Q: What is the target?

A: It is a bacterial HIT domain-containing protein, possibly just one domain of it, and the binder is a nanobody. The structures and binding effects described here may be plausible, but all are computed rather than measured.

Q: Here are the sequences, each numbered sequentially, with no antibody numbering scheme.

Target: MSDCIFCRIVSGALQAHLVYESPSAVAFLDRFPAAPGHTLVVPRIHAETLNDLPDDAIGDFFREVKVVTRKVTGALHPVAFNIGWNHGADAGQRVFHLHVHVLPRYSPGGRGVQAMGSGGDLGELSEIAAAIRSA

Starting nanobody: QWQLVESGGGLVQAGGSLRLSCTASGFTFRDFFMGWYRQTAGNEREWVAWIDISGSTKYADSVKGRFTISRDNAKNTVYLQMNSLKPEDTAVYYCAASLGYDGFGGGKEYWGQGTPVTVSS

Folding the sequences together gives this model.
């Protein structure tokens, strides 16, 4: 039995407000939602980050994210969504079982997921691009 | 109303140990994810360790094997046992508490005032 709280939700060992299940994914409401219908979609496989999800599971998992978005739309009629996730603790990840947020928005004119100001040295674009290509 | 109070910081020689404590009040401690961050002058805060509501832990690579996070829900306290300290561990250490699974979309986080740790060579 995993210590991971999302694995325990997936197995049914920990209660959550489930909204959707499939062979590849489980979706449930955030415990402290930022908006009505704020939903997490998690793979049944324990993968800490996107990099740990096997390549052949990625497509099936993200098809389920799409299904969940449609269900939230049909139930709650948001005007938009922020859909995404935090990769790593320094970006805000706190449960190390991949989870994609489906965050409904109900007011027009909102800002993106994170309205952070840019800071510091951004570097030379051509040099950074070359470094990424050769990695 | 809510409070997070860190203690246990100080000056220590390289190779030594310290135990940080963070005592919470004004909220239901057992329902919160707890963690430690640290910050050196001129840098952003760096995550050190988390402990979730079930007691599962996660550590930054730079502290794995040397630091241990634990919690005592009866005392509303989270601890950071820091062993085999290095000069690069010198920082102000902050206690953090969160109800949400992460901060996506503006989840609530509580932060302590910090406790300084200095590791001399």
């Amino acid at each position: 039995m995993s210590d991971c709280i999302f694995c325990r939700i997936v197995s049914g060992a920990l209660q959550a407000h489930l909204v959707y299940e499939s062979p590849s994914a489980v979706a449930f409401l955030d415990r402290f939602p930022a908006a009505p219908g704020h939903t997490l979609v998690v793979p049944r496989i324990h993968a800490e980050t996107l990099n740990d999800l096997p390549d052949d599971a990625i497509g099936d998992f993200f098809r389920e994210v799409k299904v969940v978005t449609r269900k939230v739309t049909g139930a709650l009629h948001p005007v938009a969504f922020n859909i995404g996730w935090n990769h790593g603790a320094d970006a805000g990840q706190r449960v190390f079982h991949l989870h994609v947020h489906v965050l409904p928005r109900y007011s027009p004119g909102g800002r993106g997921v994170q309205a952070m100001g840019s800071g510091g040295d951004l570097g030379e674009l051509s040099e950074i691009a070359a470094a990424i290509r050769s990695a | 109303q809510w409070q997070l109070v860190e203690s246990g910081g100080g000056l220590v020689q390289a190779g030594g140990s310290l135990r940080l404590s963070c005592t919470a009040s004004g909220f239901t401690f057992r329902d919160f994810f707890m963690g430690w961050y640290r910050q050196t002058a001129g840098n952003e805060r760096e995550w050190v360790a988390w402990i979730d509501i079930s007691g599962s832990t996660k550590y930054a690579d730079s502290v794995k094997g040397r630091f241990t996070i634990s919690r005592d829900n009866a005392k509303n306290t989270v601890y950071l046992q820091m062993n085999s300290l290095k000069p690069e561990d010198t920082a102000v250490y902050y206690c953090a508490a969160s109800l949400g699974y992460d901060g996506f979309g503006g989840g609530k986080e509580y932060w302590g005032q910090g406790t300084p740790v200095t590791v001399s060579s």

Where is the site?

A: It spans target strands carrying G84, H101 and L103, loops carrying R31, F32, N86, R94 and H99, and a helix around I5. All three CDRs of the nanobody take part, along with some framework.

Q: Is F104->Y, in CDR3, a neutral swap as far as binding goes?

A: Yes, it is predicted to be neutral. The phenylalanine rests against target G84, H101, L103 and V113. Tyrosine hydrogen-bonds to the G84 backbone and trades L103 for W85, apparently an even exchange. The starting design remains the incumbent, the best so far, on which the next round builds.

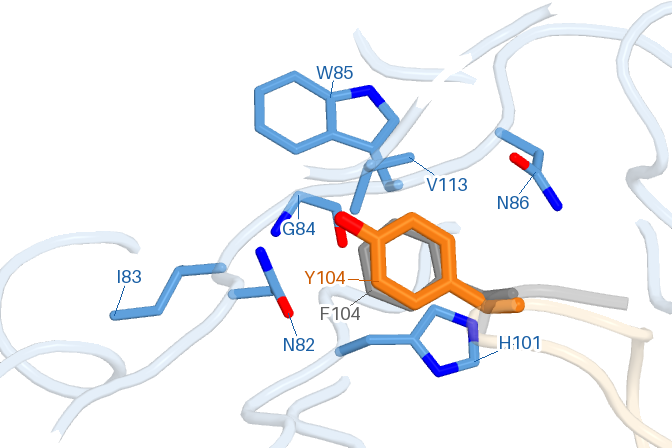
F104->Y beside target G84, W85, H101 and V113, with the old side chain gray, the new one orange and target residues blue. Only one of the repeated predictions is pictured each time, with dashes for its possible hydrogen bonds; only those that persist from model to model count as bonds in the text.

Q: Is the D102->A variant a stronger binder than the incumbent?

A: No, it is predicted to be weaker. This CDR3 aspartate hydrogen-bonds to target N86, H99 and H101 and lies against Q93 and R94. The variant has no reliable modelled pose, but a methyl group cannot make those bonds, which probably explains the loss.

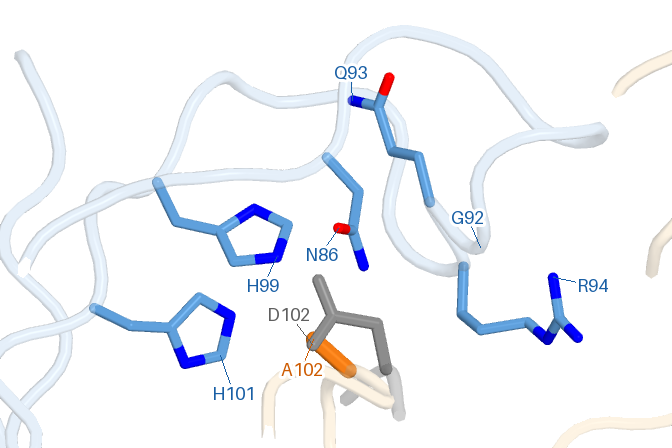
D102->A with target N86, R94, H99 and H101.

Q: Relative to the incumbent, would D102->E be expected to raise or lower binding?

A: Lower it, most likely. Glutamate keeps the charge and adds one methylene, yet gives no dependable placement. The inference is that charge is not enough, and that target N86, H99 and H101 suit aspartate's shorter reach.

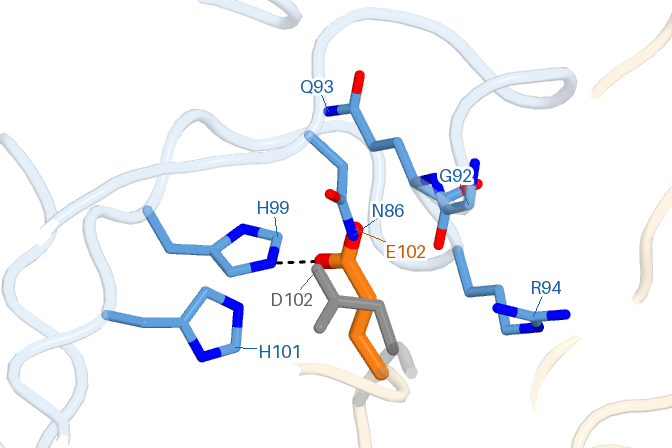
D102->E among target N86, Q93, H99 and H101.

Q: Is G105->F a neutral change?

A: No, it is predicted to be detrimental. This CDR3 glycine only grazes target A34 and L103. Where phenylalanine would sit is uncertain; there may be no room for a ring, or the loop may need glycine's flexibility.

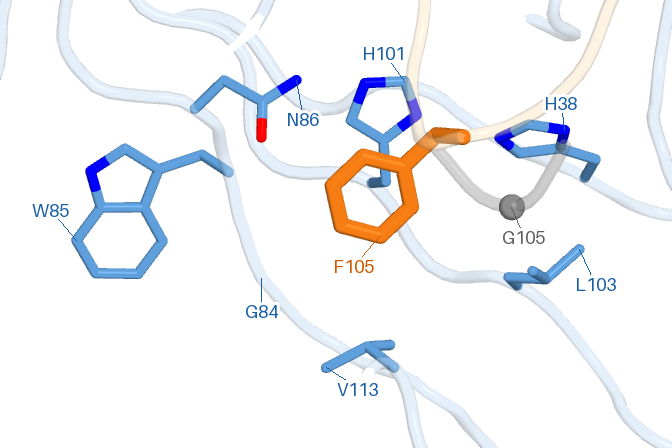
G105->F near target H38, H101, L103 and V113.

Q: Does W50->Q/F104->L bind more strongly than the incumbent?

A: No, its predicted binding is equivalent. In CDR2, glutamine keeps tryptophan's contact with target R94 and adds a hydrogen bond to that residue's backbone. Leucine keeps target H101 but exchanges G84, L103 and V113 for W85 and N86. Elsewhere, binder D52 gains target I5, while binder Y101 loses I5 and F28. Gains and losses may cancel, and neither swap is kept.

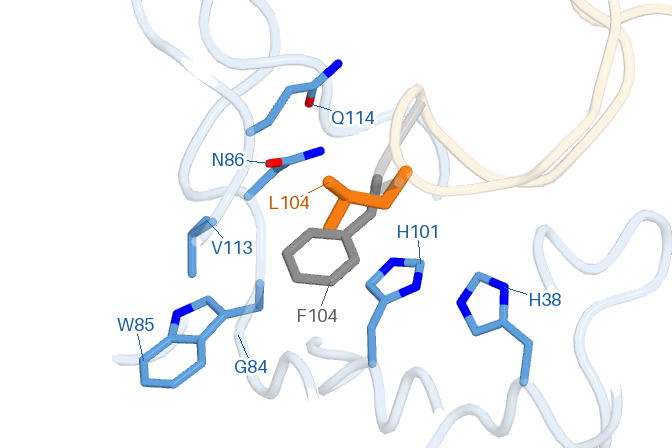
F104->L with target G84, W85, N86 and H101.

Q: Would E109->D be expected to raise or lower binding?

A: Neither; it would likely leave binding unchanged. Either acid at this CDR3 position forms a salt bridge with target R94, so the pairing seems to tolerate a shorter side chain. The incumbent keeps E109.

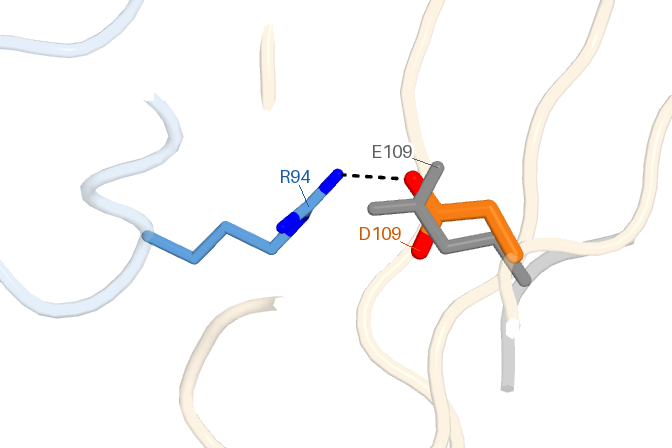
E109->D beside target R94.

Q: Is F33->W/G100->A neutral for binding?

A: No, the pair is computed to be detrimental. F33 in CDR1 sits against target I5, R94 and V95, while G100 in CDR3 just brushes target D30 and F32. The variant cannot be placed with confidence. Both swaps add bulk, so crowding is plausible, but neither can be blamed individually.

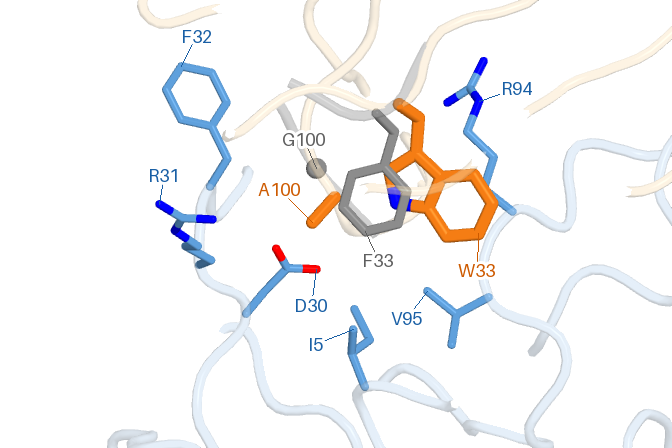
F33->W/G100->A with target I5, D30, F32, R94 and V95.

Q: Is the F104->W variant a stronger binder than the incumbent?

A: Yes, it is predicted to be stronger. Tryptophan retains target G84, H101 and L103, adds N82 and W85, and hydrogen-bonds to N86. It gives up target V113, and binder Y101 loses target F28. A broad ring with its own NH donor may suit this strand surface better than phenylalanine, tyrosine or leucine. This variant becomes the incumbent.

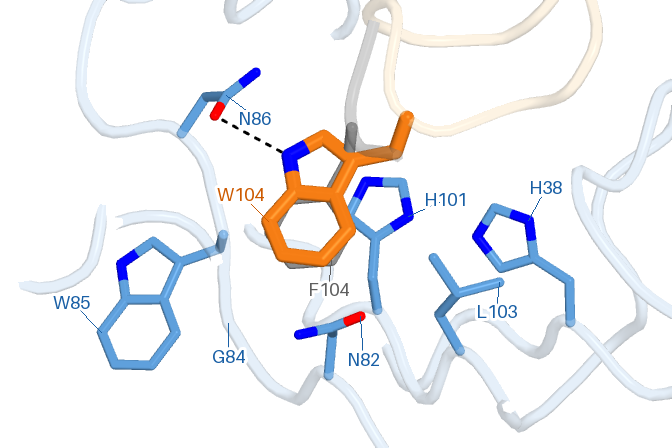
F104->W against target N82, G84, W85, N86, H101 and L103.

Q: Relative to that incumbent, would K58->M/G107->S raise or lower binding?

A: Lower it, most likely, and by a large predicted margin. K58 in CDR2 forms a salt bridge with target E48 and leans on F96, while G107 in CDR3 skims target F32. No trustworthy pose emerges for the variant. Methionine cannot keep the salt bridge, but serine might also disturb the loop, and this round cannot separate the two.

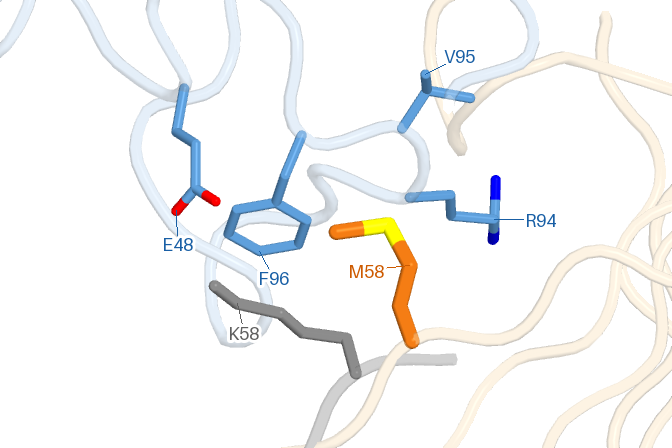
K58->M near target E48 and F96.

Q: Is W50->Q on its own a neutral swap?

A: Yes, neutral in the prediction. Glutamine again lies along target R94 and bonds to its backbone, while binder Y101 loses contact with target D30. The new bond may only compensate for the missing ring. The incumbent is unchanged.

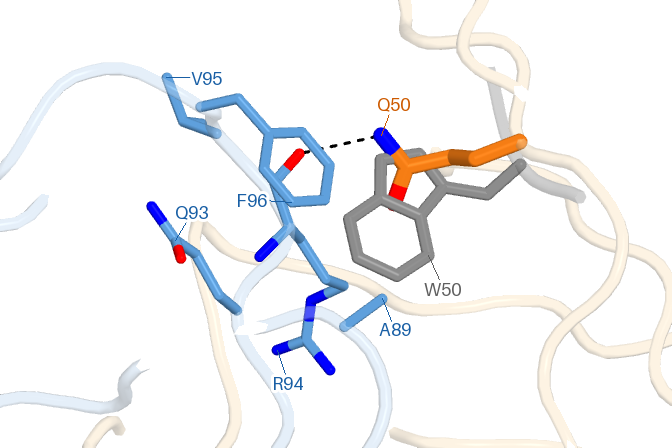
W50->Q with target Q93, R94 and F96.

Q: Is S54->L/L99->D a stronger binder than the incumbent?

A: Yes, it is modelled as stronger. In CDR2, serine's hydrogen bond to the target D3 backbone gives way to leucine packing against D3, I5 and R8. In CDR3, aspartate keeps leucine's contact with target F32 and adds a backbone hydrogen bond to R31. Better coverage of the helix could help, as could an acid near that arginine, but neither swap is isolated. Both are carried forward.

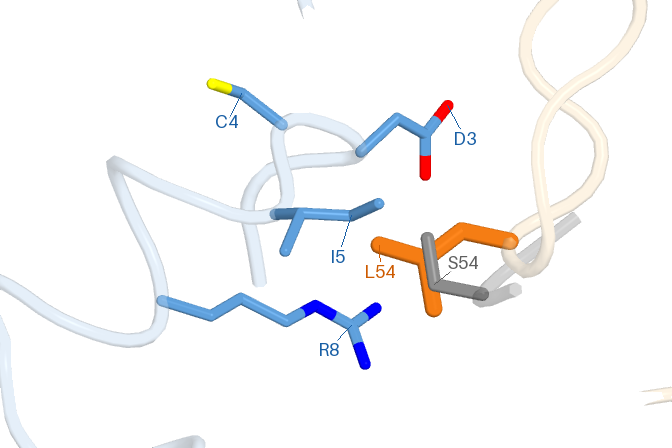
S54->L beside target D3, C4, I5 and R8.

Q: Would L54->G/S98->M be expected to raise or lower binding?

A: Lower it, most likely. Glycine hardly reaches target D3 and I5 and loses R8, all of which leucine covers. In CDR3, methionine still touches target R94 but lacks the hydrogen bond that serine makes to it in the incumbent. Binder D99 also loses its bond to target R31. Gains elsewhere, including a bond from binder W50 to the target R94 backbone, apparently fall short. Either swap could be responsible.

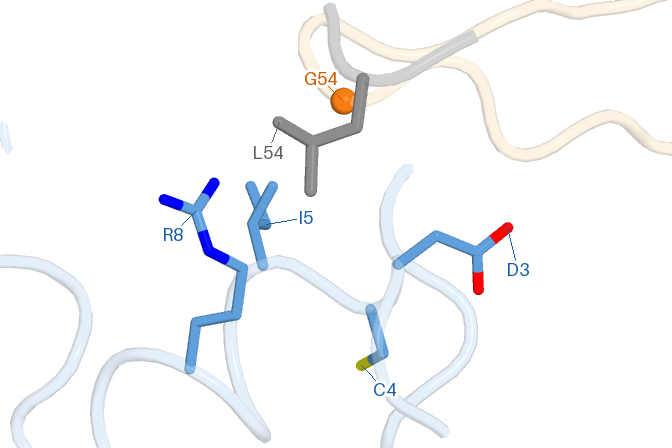
L54->G beside target D3, C4, I5 and R8.

Q: Is F33->L/D102->P a neutral change?

A: No, it is predicted to be severely detrimental. In the incumbent, F33 contacts target I5 and V95, while D102 bonds to target H99 and H101 and, through its backbone, to R94. The variant has no convincing pose. Proline lacks both the carboxylate and a backbone NH, which fits the earlier losses at 102, though the smaller leucine at 33 may contribute.

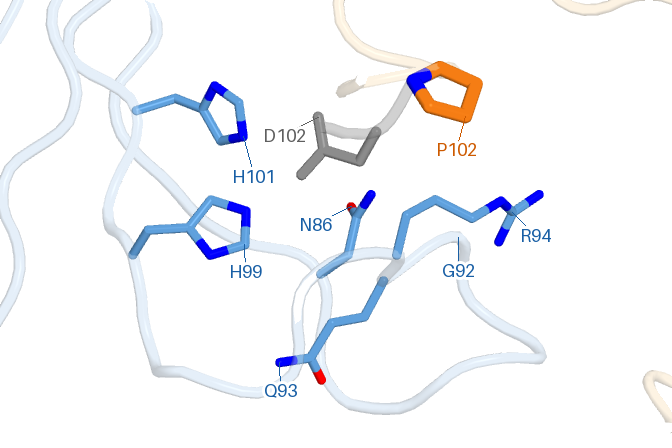
D102->P with target N86, R94, H99 and H101.

Q: Does Y101->D give a stronger binder than the incumbent?

A: No, a weaker one by prediction. This CDR3 tyrosine nestles among target F6, R31, L40 and V95 and shares a backbone hydrogen bond with R94. Aspartate instead bonds to target H99 and the V95 backbone, leaving F6, R31 and L40 behind. New polar bonds seem a poor substitute for a ring in this largely hydrophobic patch.

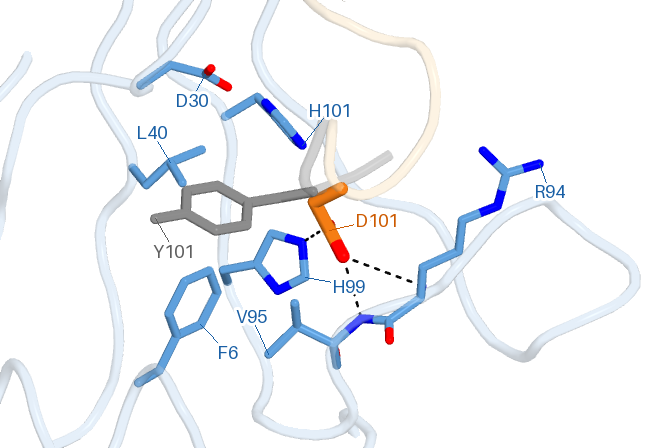
Y101->D among target F6, L40, R94, V95 and H99.

Q: Relative to the incumbent, would W50->Q/G103->N raise or lower binding?

A: Raise it, according to the prediction. Glutamine adds its bond to the target R94 backbone. In CDR3, G103 only lightly meets target N86, G92 and R94, whereas asparagine hydrogen-bonds to N86. Binder G100 also gains a backbone bond to target R94, while binder W104 loses target W85. Since W50->Q alone is neutral on an earlier incumbent, asparagine or the combination is the likelier cause. Both swaps join the incumbent.

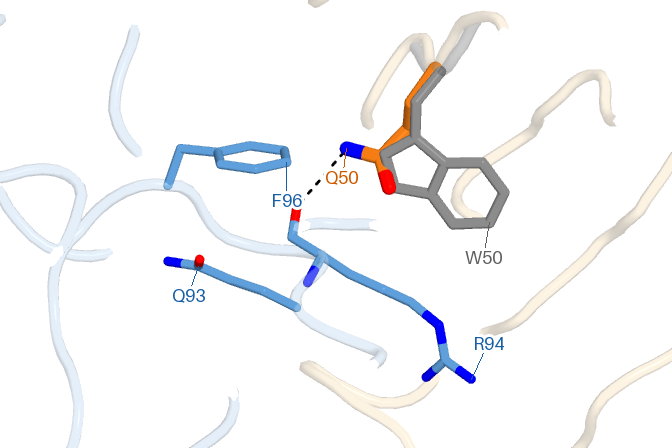
W50->Q next to target Q93, R94 and F96.

Q: Is D99->W neutral as far as binding goes?

A: No, the computed effect is strongly detrimental. Aspartate touches target F32 and bonds through its backbone to R31; tryptophan lies against both and bonds to the R31 backbone. Elsewhere, however, binder W47, G100 and N103 lose their hydrogen bonds to target D90, R94 and N86, respectively. Accommodating the large ring may pull the rest of the interface out of position.

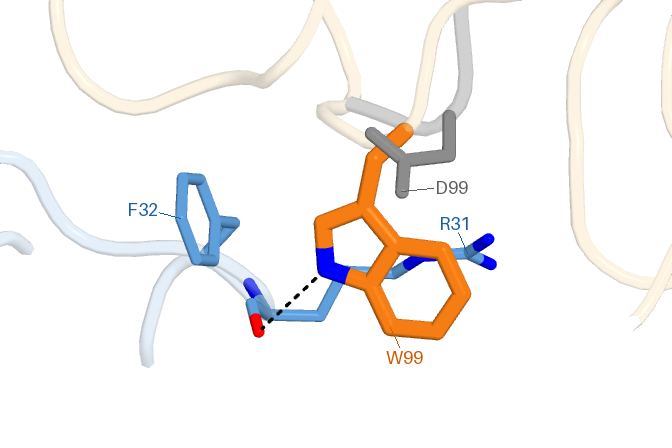
D99->W with target R31 and F32.

Q: Is the G107->L variant a stronger binder than the incumbent?

A: No, it is predicted to be far weaker. Glycine has a glancing contact with target F32, and leucine finds no lasting partner. Binder D99 and G100 lose their backbone bonds to target R31 and R94, and binder S98 slips off R94. Gains include a salt bridge from binder D31 to target R31, but do not rescue it. Glycine probably matters here for the shape of CDR3.

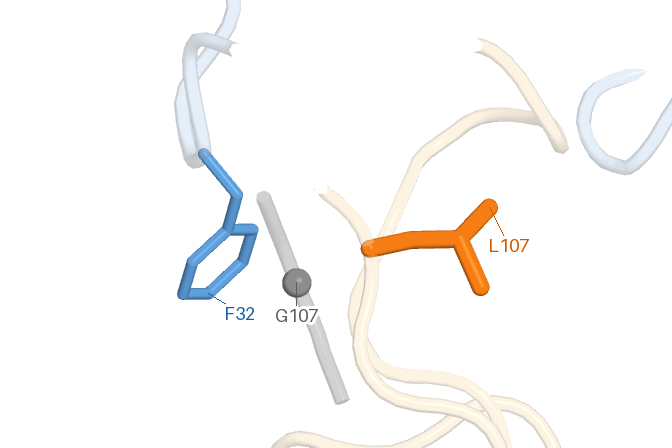
G107->L near target F32.

Q: Which design comes out best overall?

A: The one carrying W50->Q/S54->L/L99->D/G103->N/F104->W. It is predicted to bind far better than the start, and its interface is modelled with confidence.

Its sequence: QWQLVESGGGLVQAGGSLRLSCTASGFTFRDFFMGWYRQTAGNEREWVAQIDILGSTKYADSVKGRFTISRDNAKNTVYLQMNSLKPEDTAVYYCAASDGYDNWGGGKEYWGQGTPVTVSS

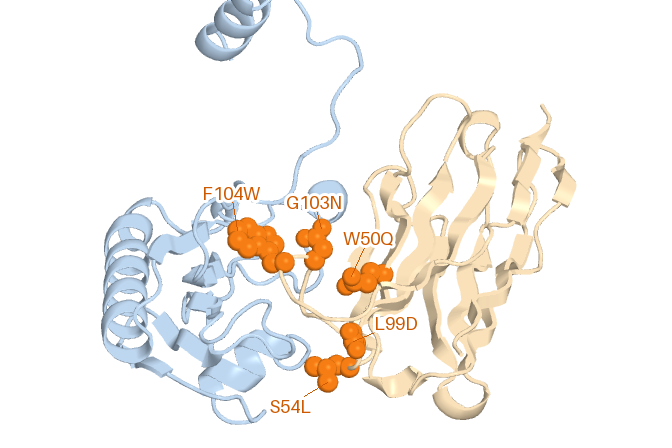
The whole final complex, with the target pale blue, the binder pale orange and side chains that differ from the start as orange spheres.

Q: What does this target want from a binder?

A: The predictions favor an interface carried mainly by CDR3. They prefer an aromatic ring at binder 101 against target F6, L40 and V95, aspartate at 102 for target H99 and H101, and tryptophan at 104 across the target strands, bonding to N86. Asparagine at binder 103 reaches N86 too, leucine at 54 covers target I5 and R8, and aspartate at 99 sits by target R31 and F32, though these three are supported only by paired swaps.

Target R94 is a hub, met by binder F33, Q50, S98, G100, D102 and E109. Either acid serves at 109, and either tryptophan or glutamine at 50. Binder K58 supplies a positive charge for target E48 and appears worth keeping.

The predictions disfavor replacing binder D102, even with glutamate, putting an acid at 101 or tryptophan at 99, and adding bulk at glycines 105 and 107. A new contact seems to help only when the contacts around it largely survive.